# A nanobody against the helical face of a short-chain dehydrogenase

A cysteine lies at the center of this site on a Bacillota short-chain dehydrogenase, on a helical surface of mixed hydrophobic and polar residues. All structures and binding outcomes here are predicted rather than measured.

Target sequence: MAKHEFGIMQNNPASEERFDSYEPQKYNCISIDDDFIEPIMTELQSMDCYWHTLQRAEKGLAYCGITLIPPESMELFISILLLQNKEEYFQLICMANQARENKKYLIHFGI

Starting nanobody: EVQLVESGGGLVQPGGSLRLSCAASGFTFSNYLMSWVRQAPGKGLEWVATIYSDSDSTDYVDSVKGRFTISRDNAKKSLYLQMNSLRAEDTAVYYCAKYGSDSNNNYFYYRGQGTLVTVSS

A model of the two together, with the target as the first chain:
């Protein structure tokens, strides 16, 4: 089953830094099945993100790539997840709120 | 031990008002976002509102915007939901909810036993 990985970045990305390697262990990621991400991809396009580098501003997640979610987008991310009313999102909600409180980016690895 | 105790539910006519309270203990209340969720008879849980710990930032499900107000009193370790202009579809058991984590990335969801709100003629 295809899975997405999300982790808190301990050091925020530098403006020239590029993220191209699939390395969820480096960020102690949690996994969530694509069955819970694919259906909300449209809603997630309301939030500002970056794909692979801070030099590529995009909306929502890179479904098959790497997304950097800035702390400024974390409240909207949490709201979208809460609205789904499913226990499968609770771990990600907690992680996102921890990132928000500590002003950290999340890194997302797509399928 | 985390404890969350909801109160203030009851029977109310459509258009009426209720104020729900949640007494919290067993954790540093001021450090955590808090939510109200509800469960209508025969339905799943529905998120209603959230208030964040470090600001007056709040968010609501669209169906309650303009009618419900979430608030907190960190000194009293209490969470509130002011519900105005109540409708039959607001009938549910209302729960106060806390999300948290420990230093090992173990994430937790806690809620109380709930308080019943019935909106009926």
């Amino acid at each position: 089953m295809a899975k997405h990985e999300f982790g808190i970045m301990q050091n925020n990305p530098a403006s020239e830094e590029r993220f191209d390697s699939y390395e969820p262990q480096k960020y102690n990621c949690i996994s969530i099945d694509d069955d819970f991400i694919e259906p909300i991809m449209t809603e997630l396009q309301s939030m500002d993100c970056y794909w692979h580098t801070l030099q590529r501003a995009e909306k929502g997640l890179a479904y098959c790539g790497i997304t950097l979610i800035p702390p400024e987008s974390m409240e909207l991310f949490i709201s979208i997840l809460l609205l789904q009313n499913k226990e499968e999102y609770f771990q990600l909600i907690c992680m996102a709120n921890q990132a928000r409180e500590n002003k950290k980016y999340l890194i997302h690895f797509g399928i | 031990e985390v404890q969350l105790v909801e109160s203030g539910g009851g029977l109310v006519q459509p258009g009426g008002s209720l104020r729900l309270s949640c007494a919290a203990s067993g954790f540093t209340f001021s450090n955590y976002l808090m939510s109200w969720v509800r469960q209508a008879p025969g339905k799943g849980l529905e998120w209603v509102a959230t208030i964040y710990s470090d600001s007056d930032s709040t968010d609501y499900v669209d169906s309650v915007k303009g009618r419900f107000t979430i608030s907190r009193d960190n000194a009293k370790k209490s969470l509130y939901l002011q519900m105005n202009s109540l409708r039959a579809e607001d009938t549910a058991v209302y729960y106060c909810a806390k999300y948290g984590s420990d230093s090992n990335n173990n994430y937790f969801y806690y809620r109380g036993q709930g308080t019943l709100v019935t909106v009926s003629s």

Binder Y99 and Y107, in CDR3, both rest against that cysteine, target C94. Framework W47 covers target L82 and L83, while CDR2 reaches target E75, S79, R100 and E101. Each trial edits the best design so far, the incumbent, and is compared with it.

## CDR3 around the cysteine, and CDR1

Trial 1 makes N31→S and Y99→F, and predicted affinity is essentially unchanged. Either residue at CDR1 position 31 only grazes target E101. The phenylalanine keeps target F90, I93 and C94 but loses L82, while binder Y107 gains target I30. The starting design remains the incumbent.

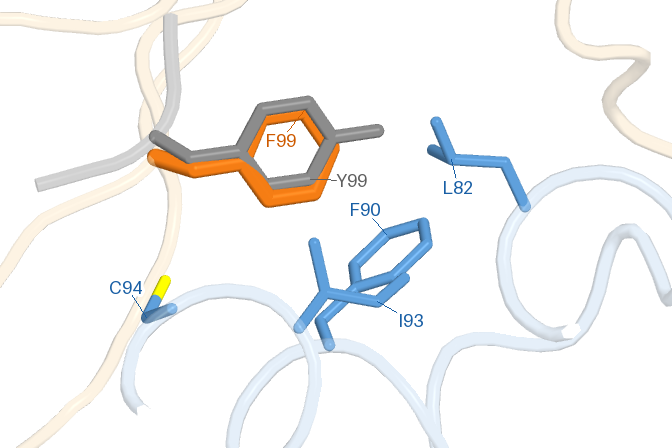
Y99→F beside target L82, F90, I93 and C94, with the old side chain gray, the new one orange and target residues blue. Here and below, any dashes link polar atoms that lie close in one sampled model; a bond that most other predictions lack is treated as absent in the text.

Trial 2 pairs Y107→F with F108→S and is predicted to strengthen binding. Without its hydroxyl, ring 107 still lies on target Q91 and C94, though no longer on M95. Position 108 stays marginal to C94. These contacts do not explain the gain, and neither edit can be credited alone. Both are carried forward.

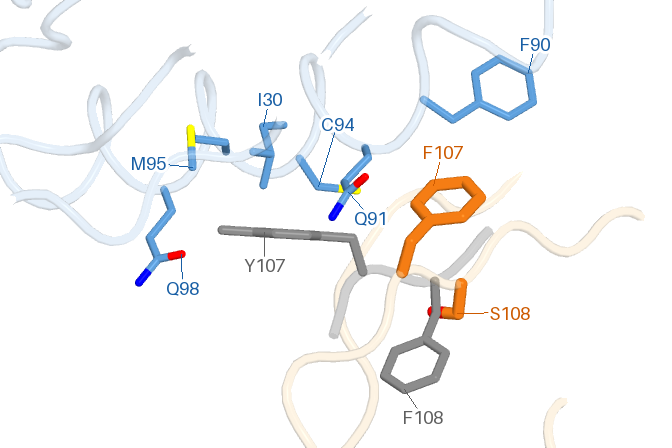
Y107→F and F108→S near target Q91, C94 and M95.

In trial 3, F29→S in CDR1 is predicted to be helpful. Neither side chain contacts the target consistently, but hydrogen bonds appear from binder S57 to target R100 and from binder N105 to the backbone of target N28. The effect is probably indirect, perhaps through loop positioning. S29 joins the incumbent.

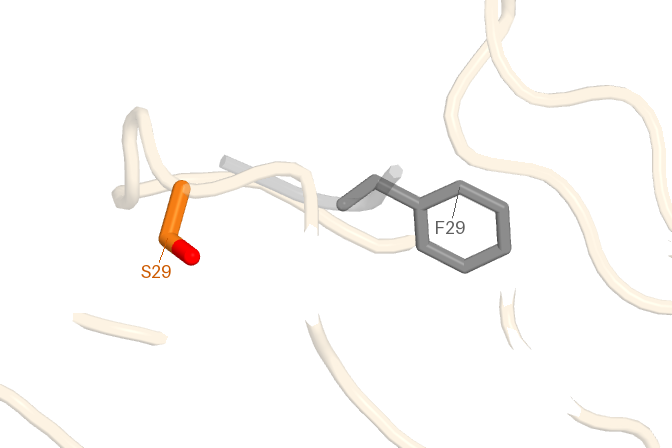
F29→S, with the old binder overlaid on the new pose and no target residue near enough to draw.

Trial 4 introduces S101→K and S108→F, and predicted affinity falls sharply. The serine at 101 hydrogen-bonds to target Q98, which the longer lysine merely brushes, and F108 finds no lasting partner. Despite some new contacts elsewhere, binder W47, Y52 and S57 lose links to target N85, E75 and R100, respectively, suggesting a wider shift. Neither edit is kept.

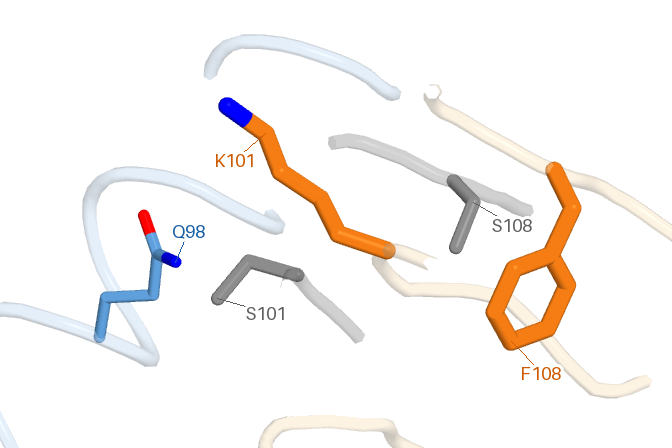
S101→K and S108→F, with target Q98.

Trial 5, Y32→K with F107→W, is predicted to destabilize the complex severely. In the incumbent, Y32 skims target N97, and F107 lies against target Q91, C94, M95 and Q98. The variant cannot be placed reliably on the target, so the effects of added charge and added bulk remain unresolved. Both edits are dropped.

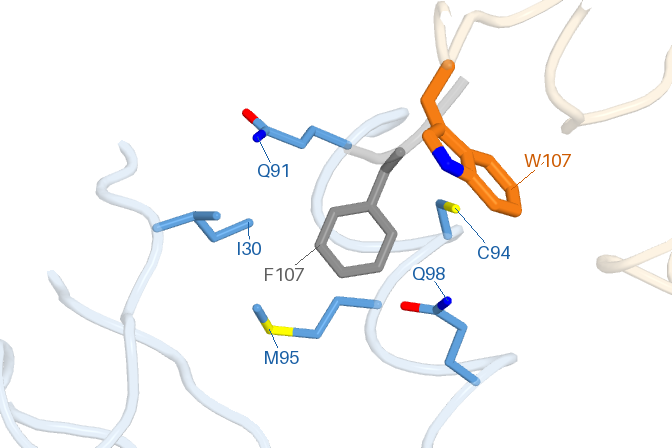
F107→W beside target Q91, C94, M95 and Q98.

Trial 6 makes F107→S alone, which is predicted to weaken binding. Serine replaces none of the ring's packing, and binder S53, S57 and S101 lose hydrogen bonds to the target. The patch around target C94 appears to need a side chain large enough to cover it, and F107 stays.

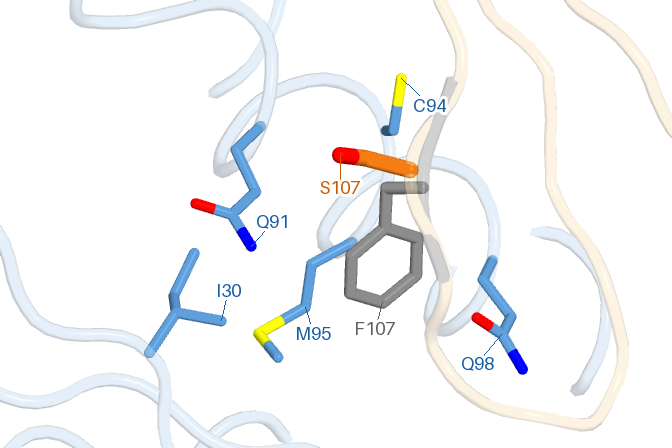
F107→S beside target Q91, C94, M95 and Q98.

## CDR2 and the hydrophobic center

With N31→H and Y52→T in trial 7, predicted affinity drops steeply. The histidine gains a hydrogen bond to target E101. However, where Y52 in CDR2 spans target E75, I78 and R100, threonine reaches only R100, and the hydrogen bonds from binder S57 and N105 disappear. Loss of the ring is a plausible cause, though it is not isolated. The incumbent stands.

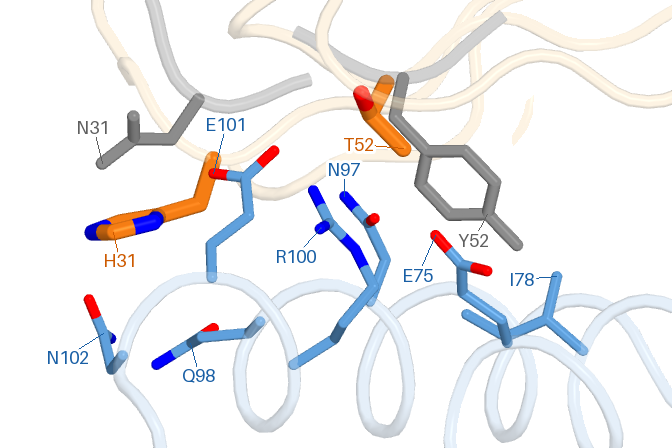
Y52→T and N31→H among target E75, I78, R100 and E101.

Trial 8, Y99→N, is predicted to be very harmful. The tyrosine sits among target L82, F90, I93 and C94, whereas the asparagine variant has no dependable binding geometry. A short polar amide is probably a poor match for this hydrophobic cluster. The edit is discarded.

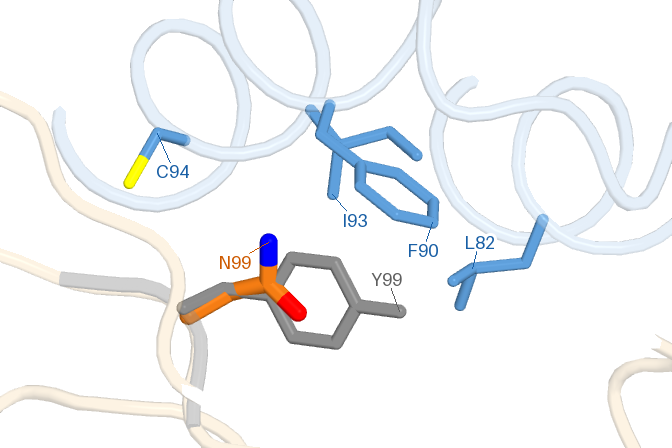
Y99→N beside target L82, F90, I93 and C94.

Trial 9 restores two starting residues through S29→F and F107→Y, and predicted affinity falls. Position 29 remains out of contact, but binder N105 loses its bond to target N28. The tyrosine keeps target Q91 and C94 while giving up M95 and Q98. The result agrees with the benefit of S29 in trial 3, although either edit could contribute. Neither is retained.

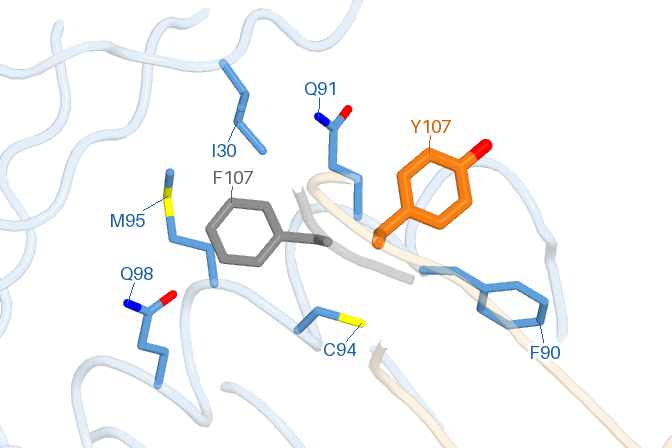
F107→Y near target Q91, C94, M95 and Q98.

In trial 10, T50→I and S108→Y are predicted to be harmless. Isoleucine at CDR2 position 50 leans on target L82 as threonine does, and the added ring at 108 scarcely reaches target C94. Binder S57 loses its bond to target R100 at no evident net cost. The incumbent is unchanged.

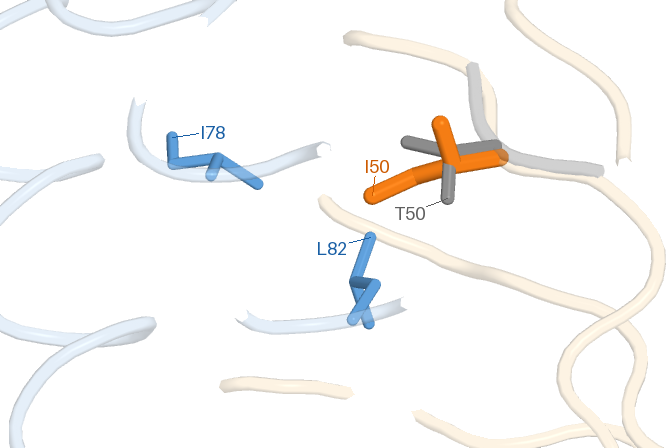
T50→I beside target I78 and L82.

Trial 11, G100→I in CDR3, leaves predicted affinity about level. Like glycine, isoleucine hardly touches target C94. Binder N31 and Y32 gain hydrogen bonds to target E101 and N97, respectively, while binder W47, S57 and S101 lose theirs. These changes may offset one another, and the edit is not adopted.

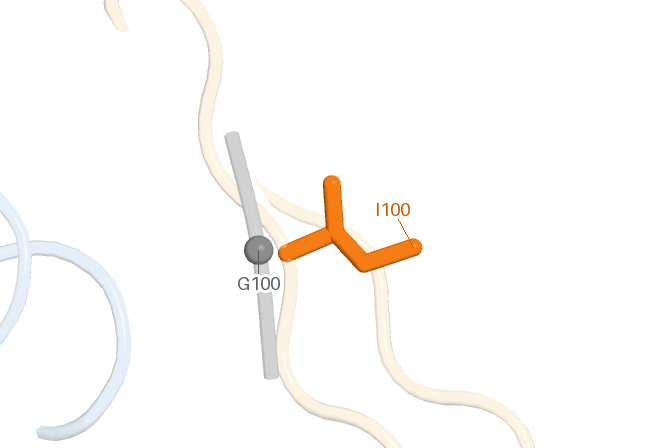
G100→I, with no target residue near enough to draw.

Trial 12 combines Y99→F with G100→V and is predicted to stabilize the complex. F99 retains target L82, F90, I93 and C94, so the hydroxyl seems dispensable, and V100 remains peripheral. Binder S101 now packs against target Q98 instead of hydrogen-bonding to it, and binder D102 gains a backbone hydrogen bond to Q98. The gain comes despite binder D54 nearing the like charge of target E101 and binder S57 releasing target R100. Valine may stiffen the loop, but neither edit is isolated. Both enter the incumbent.

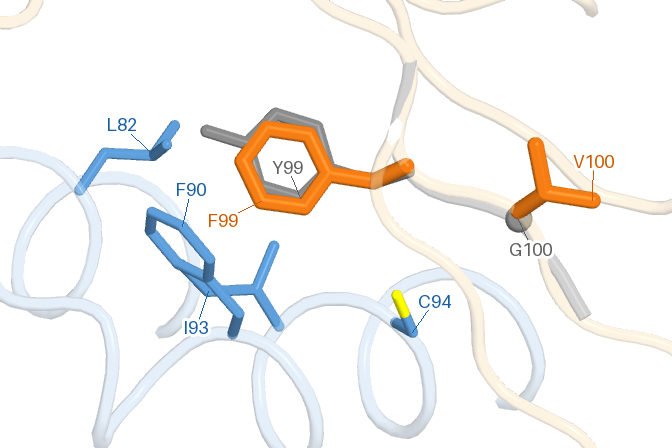
Y99→F and G100→V beside target L82, F90, I93 and C94.

## The patches around target I78 and C94

Trial 13 makes Y32→K and L33→Y in CDR1, which are predicted to weaken binding greatly. Y32 now forms backbone hydrogen bonds with target N97 and E101, and L33 fits against target I78 and N97. No trustworthy pose emerges for the variant. Tyrosine may crowd the leucine's space, but K32, shared with trial 5, is also suspect. Both edits are rejected.

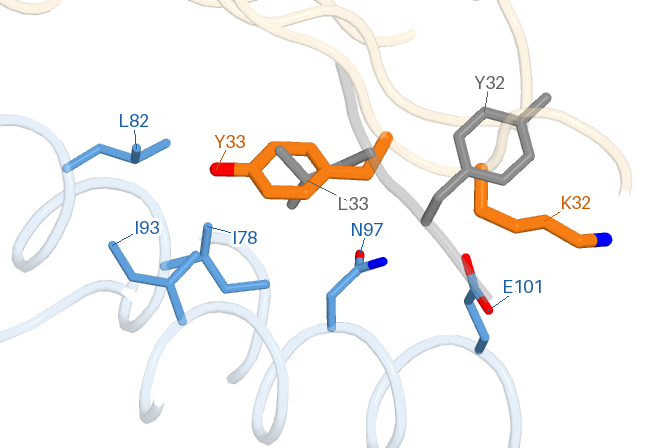
L33→Y and Y32→K near target I78, N97 and E101.

In trial 14, F107→Y alone is predicted to be neutral. Tyrosine preserves the packing against target Q91, C94 and M95 and adds a hydrogen bond to Q98. That bond may only repay the cost of shedding water. The incumbent keeps phenylalanine.

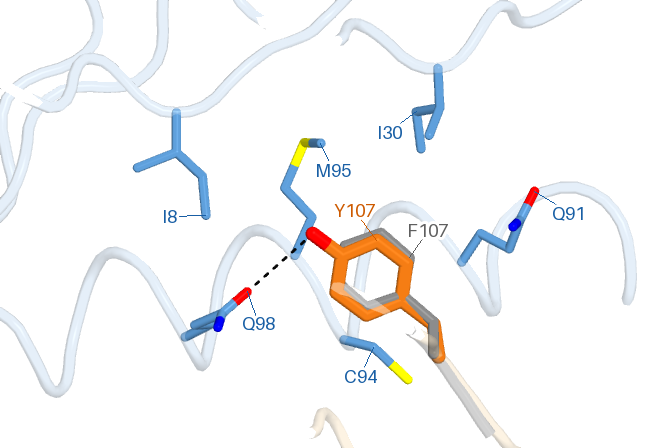
F107→Y beside target Q91, C94, M95 and Q98.

Trial 15 brings L33→D and Y52→W, and predicted affinity falls a long way. The original side chains both touch target I78, and the variant's placement is too uncertain to assign contacts. A carboxylate beside that hydrophobic residue, an oversized ring, or both could be responsible. Neither edit is kept.

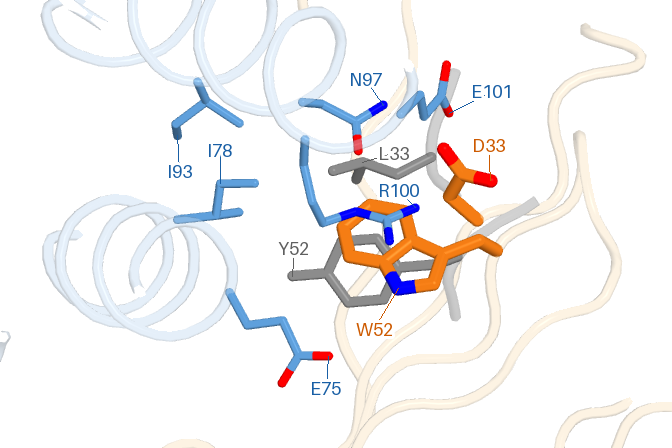
Y52→W and L33→D near target E75, I78, N97 and R100.

Y52→N and D59→S, in trial 16, are predicted to be strongly destabilizing. Asparagine loses target E75 and I78 and only grazes R100, while serine forfeits the aspartate's hydrogen bond to target S79. Both shorter side chains appear to fall short of their partners, and CDR2 stays as it is.

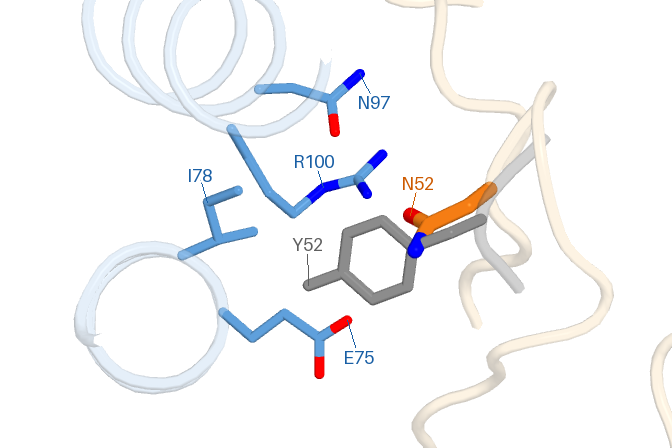
Y52→N beside target E75, I78 and R100.

Trial 17 makes F107→W alone, and it is predicted to be harmful. Tryptophan keeps target Q91, C94 and M95, reaches I30 and hydrogen-bonds to Q98. The contacts do not account for the decline, though the larger ring may fit less comfortably. F107 is retained.

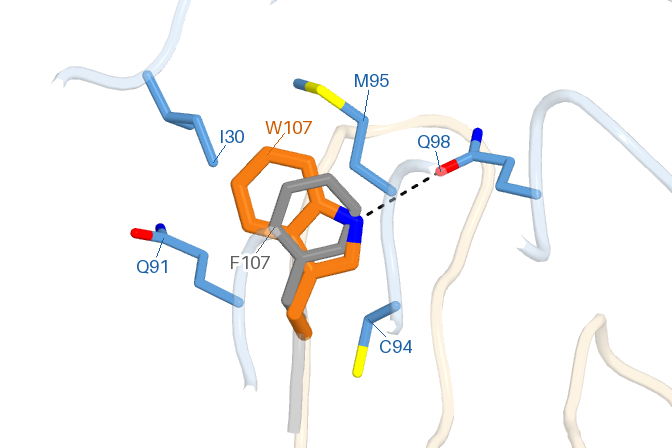
F107→W among target I30, Q91, C94, M95 and Q98.

In trial 18, Y52→L and V100→P are predicted to weaken binding markedly. Leucine holds target E75 and R100 but misses I78. Position 100 gains a backbone hydrogen bond to target Q98 as binder D102 loses its own, and binder F99 leaves target L82. Proline may reshape CDR3, and new contacts elsewhere evidently do not compensate. Both edits are discarded.

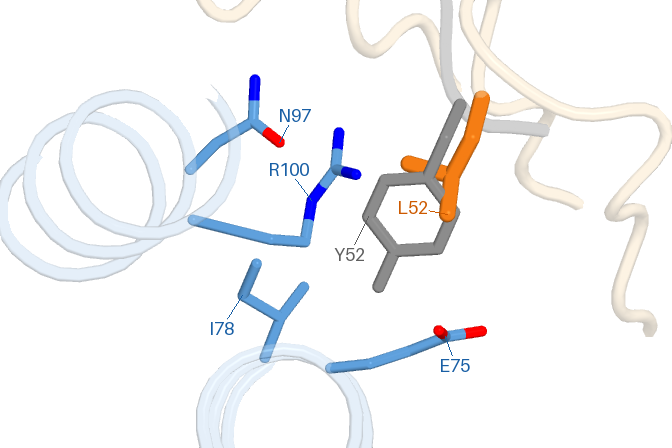
Y52→L beside target E75, I78 and R100.

Trial 19 joins N31→Y to F99→M, and predicted affinity falls. Position 31 trades a hydrogen bond with target E101 for one with target N102. Methionine keeps target F90, I93 and C94 but not L82, and binder S101 and D102 lose their hold on target Q98. A flexible chain may fill this cluster less well than a ring, although either edit could be responsible. Neither is adopted.

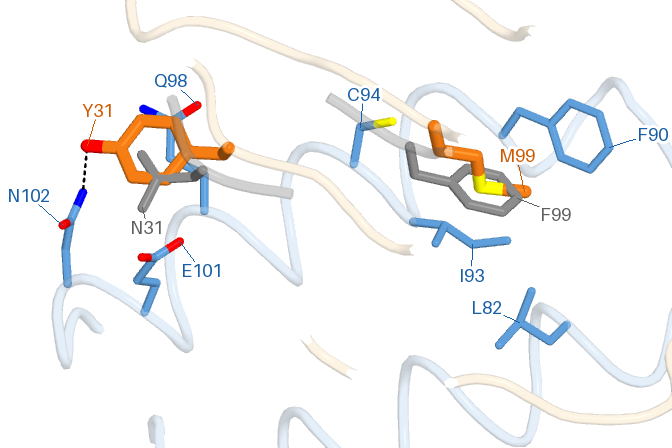
F99→M and N31→Y with target L82, F90, I93, C94, E101 and N102.

## The whole interface

The best design is the incumbent from trial 12, carrying F29→S, Y99→F, G100→V, Y107→F and F108→S. It is predicted to bind far better than the starting nanobody, with a confidently modelled interface.

Final sequence: EVQLVESGGGLVQPGGSLRLSCAASGFTSSNYLMSWVRQAPGKGLEWVATIYSDSDSTDYVDSVKGRFTISRDNAKKSLYLQMNSLRAEDTAVYYCAKFVSDSNNNFSYYRGQGTLVTVSS

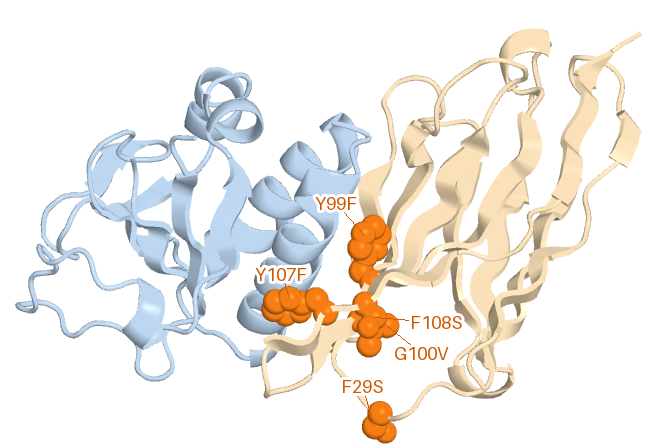
The final complex, with the target pale blue, the binder pale orange and side chains that differ from the start as orange spheres.

The predictions favor three aromatic anchors on the binder. Position 99 takes phenylalanine or tyrosine against target L82, F90, I93 and C94. Position 107 takes the same rings against target Q91, C94 and M95. Y52 spans target E75, I78 and R100, and every replacement fares much worse, though always alongside a second edit. Binder L33, W47 and Y109 extend the packing, while the salt bridge from binder D54 to target R100 and hydrogen bonds to target S79, Q98 and E101 line the rim.

Away from the main contacts, the predictions favor serine at binder position 29, accept serine or tyrosine at 108, and support valine at 100 together with F99. They argue against small polar residues at the anchors and against tryptophan at 107, despite its added contacts. On the weaker evidence of paired edits, they also disfavor lysine at 32 or 101, aspartate or tyrosine at 33, and proline at 100.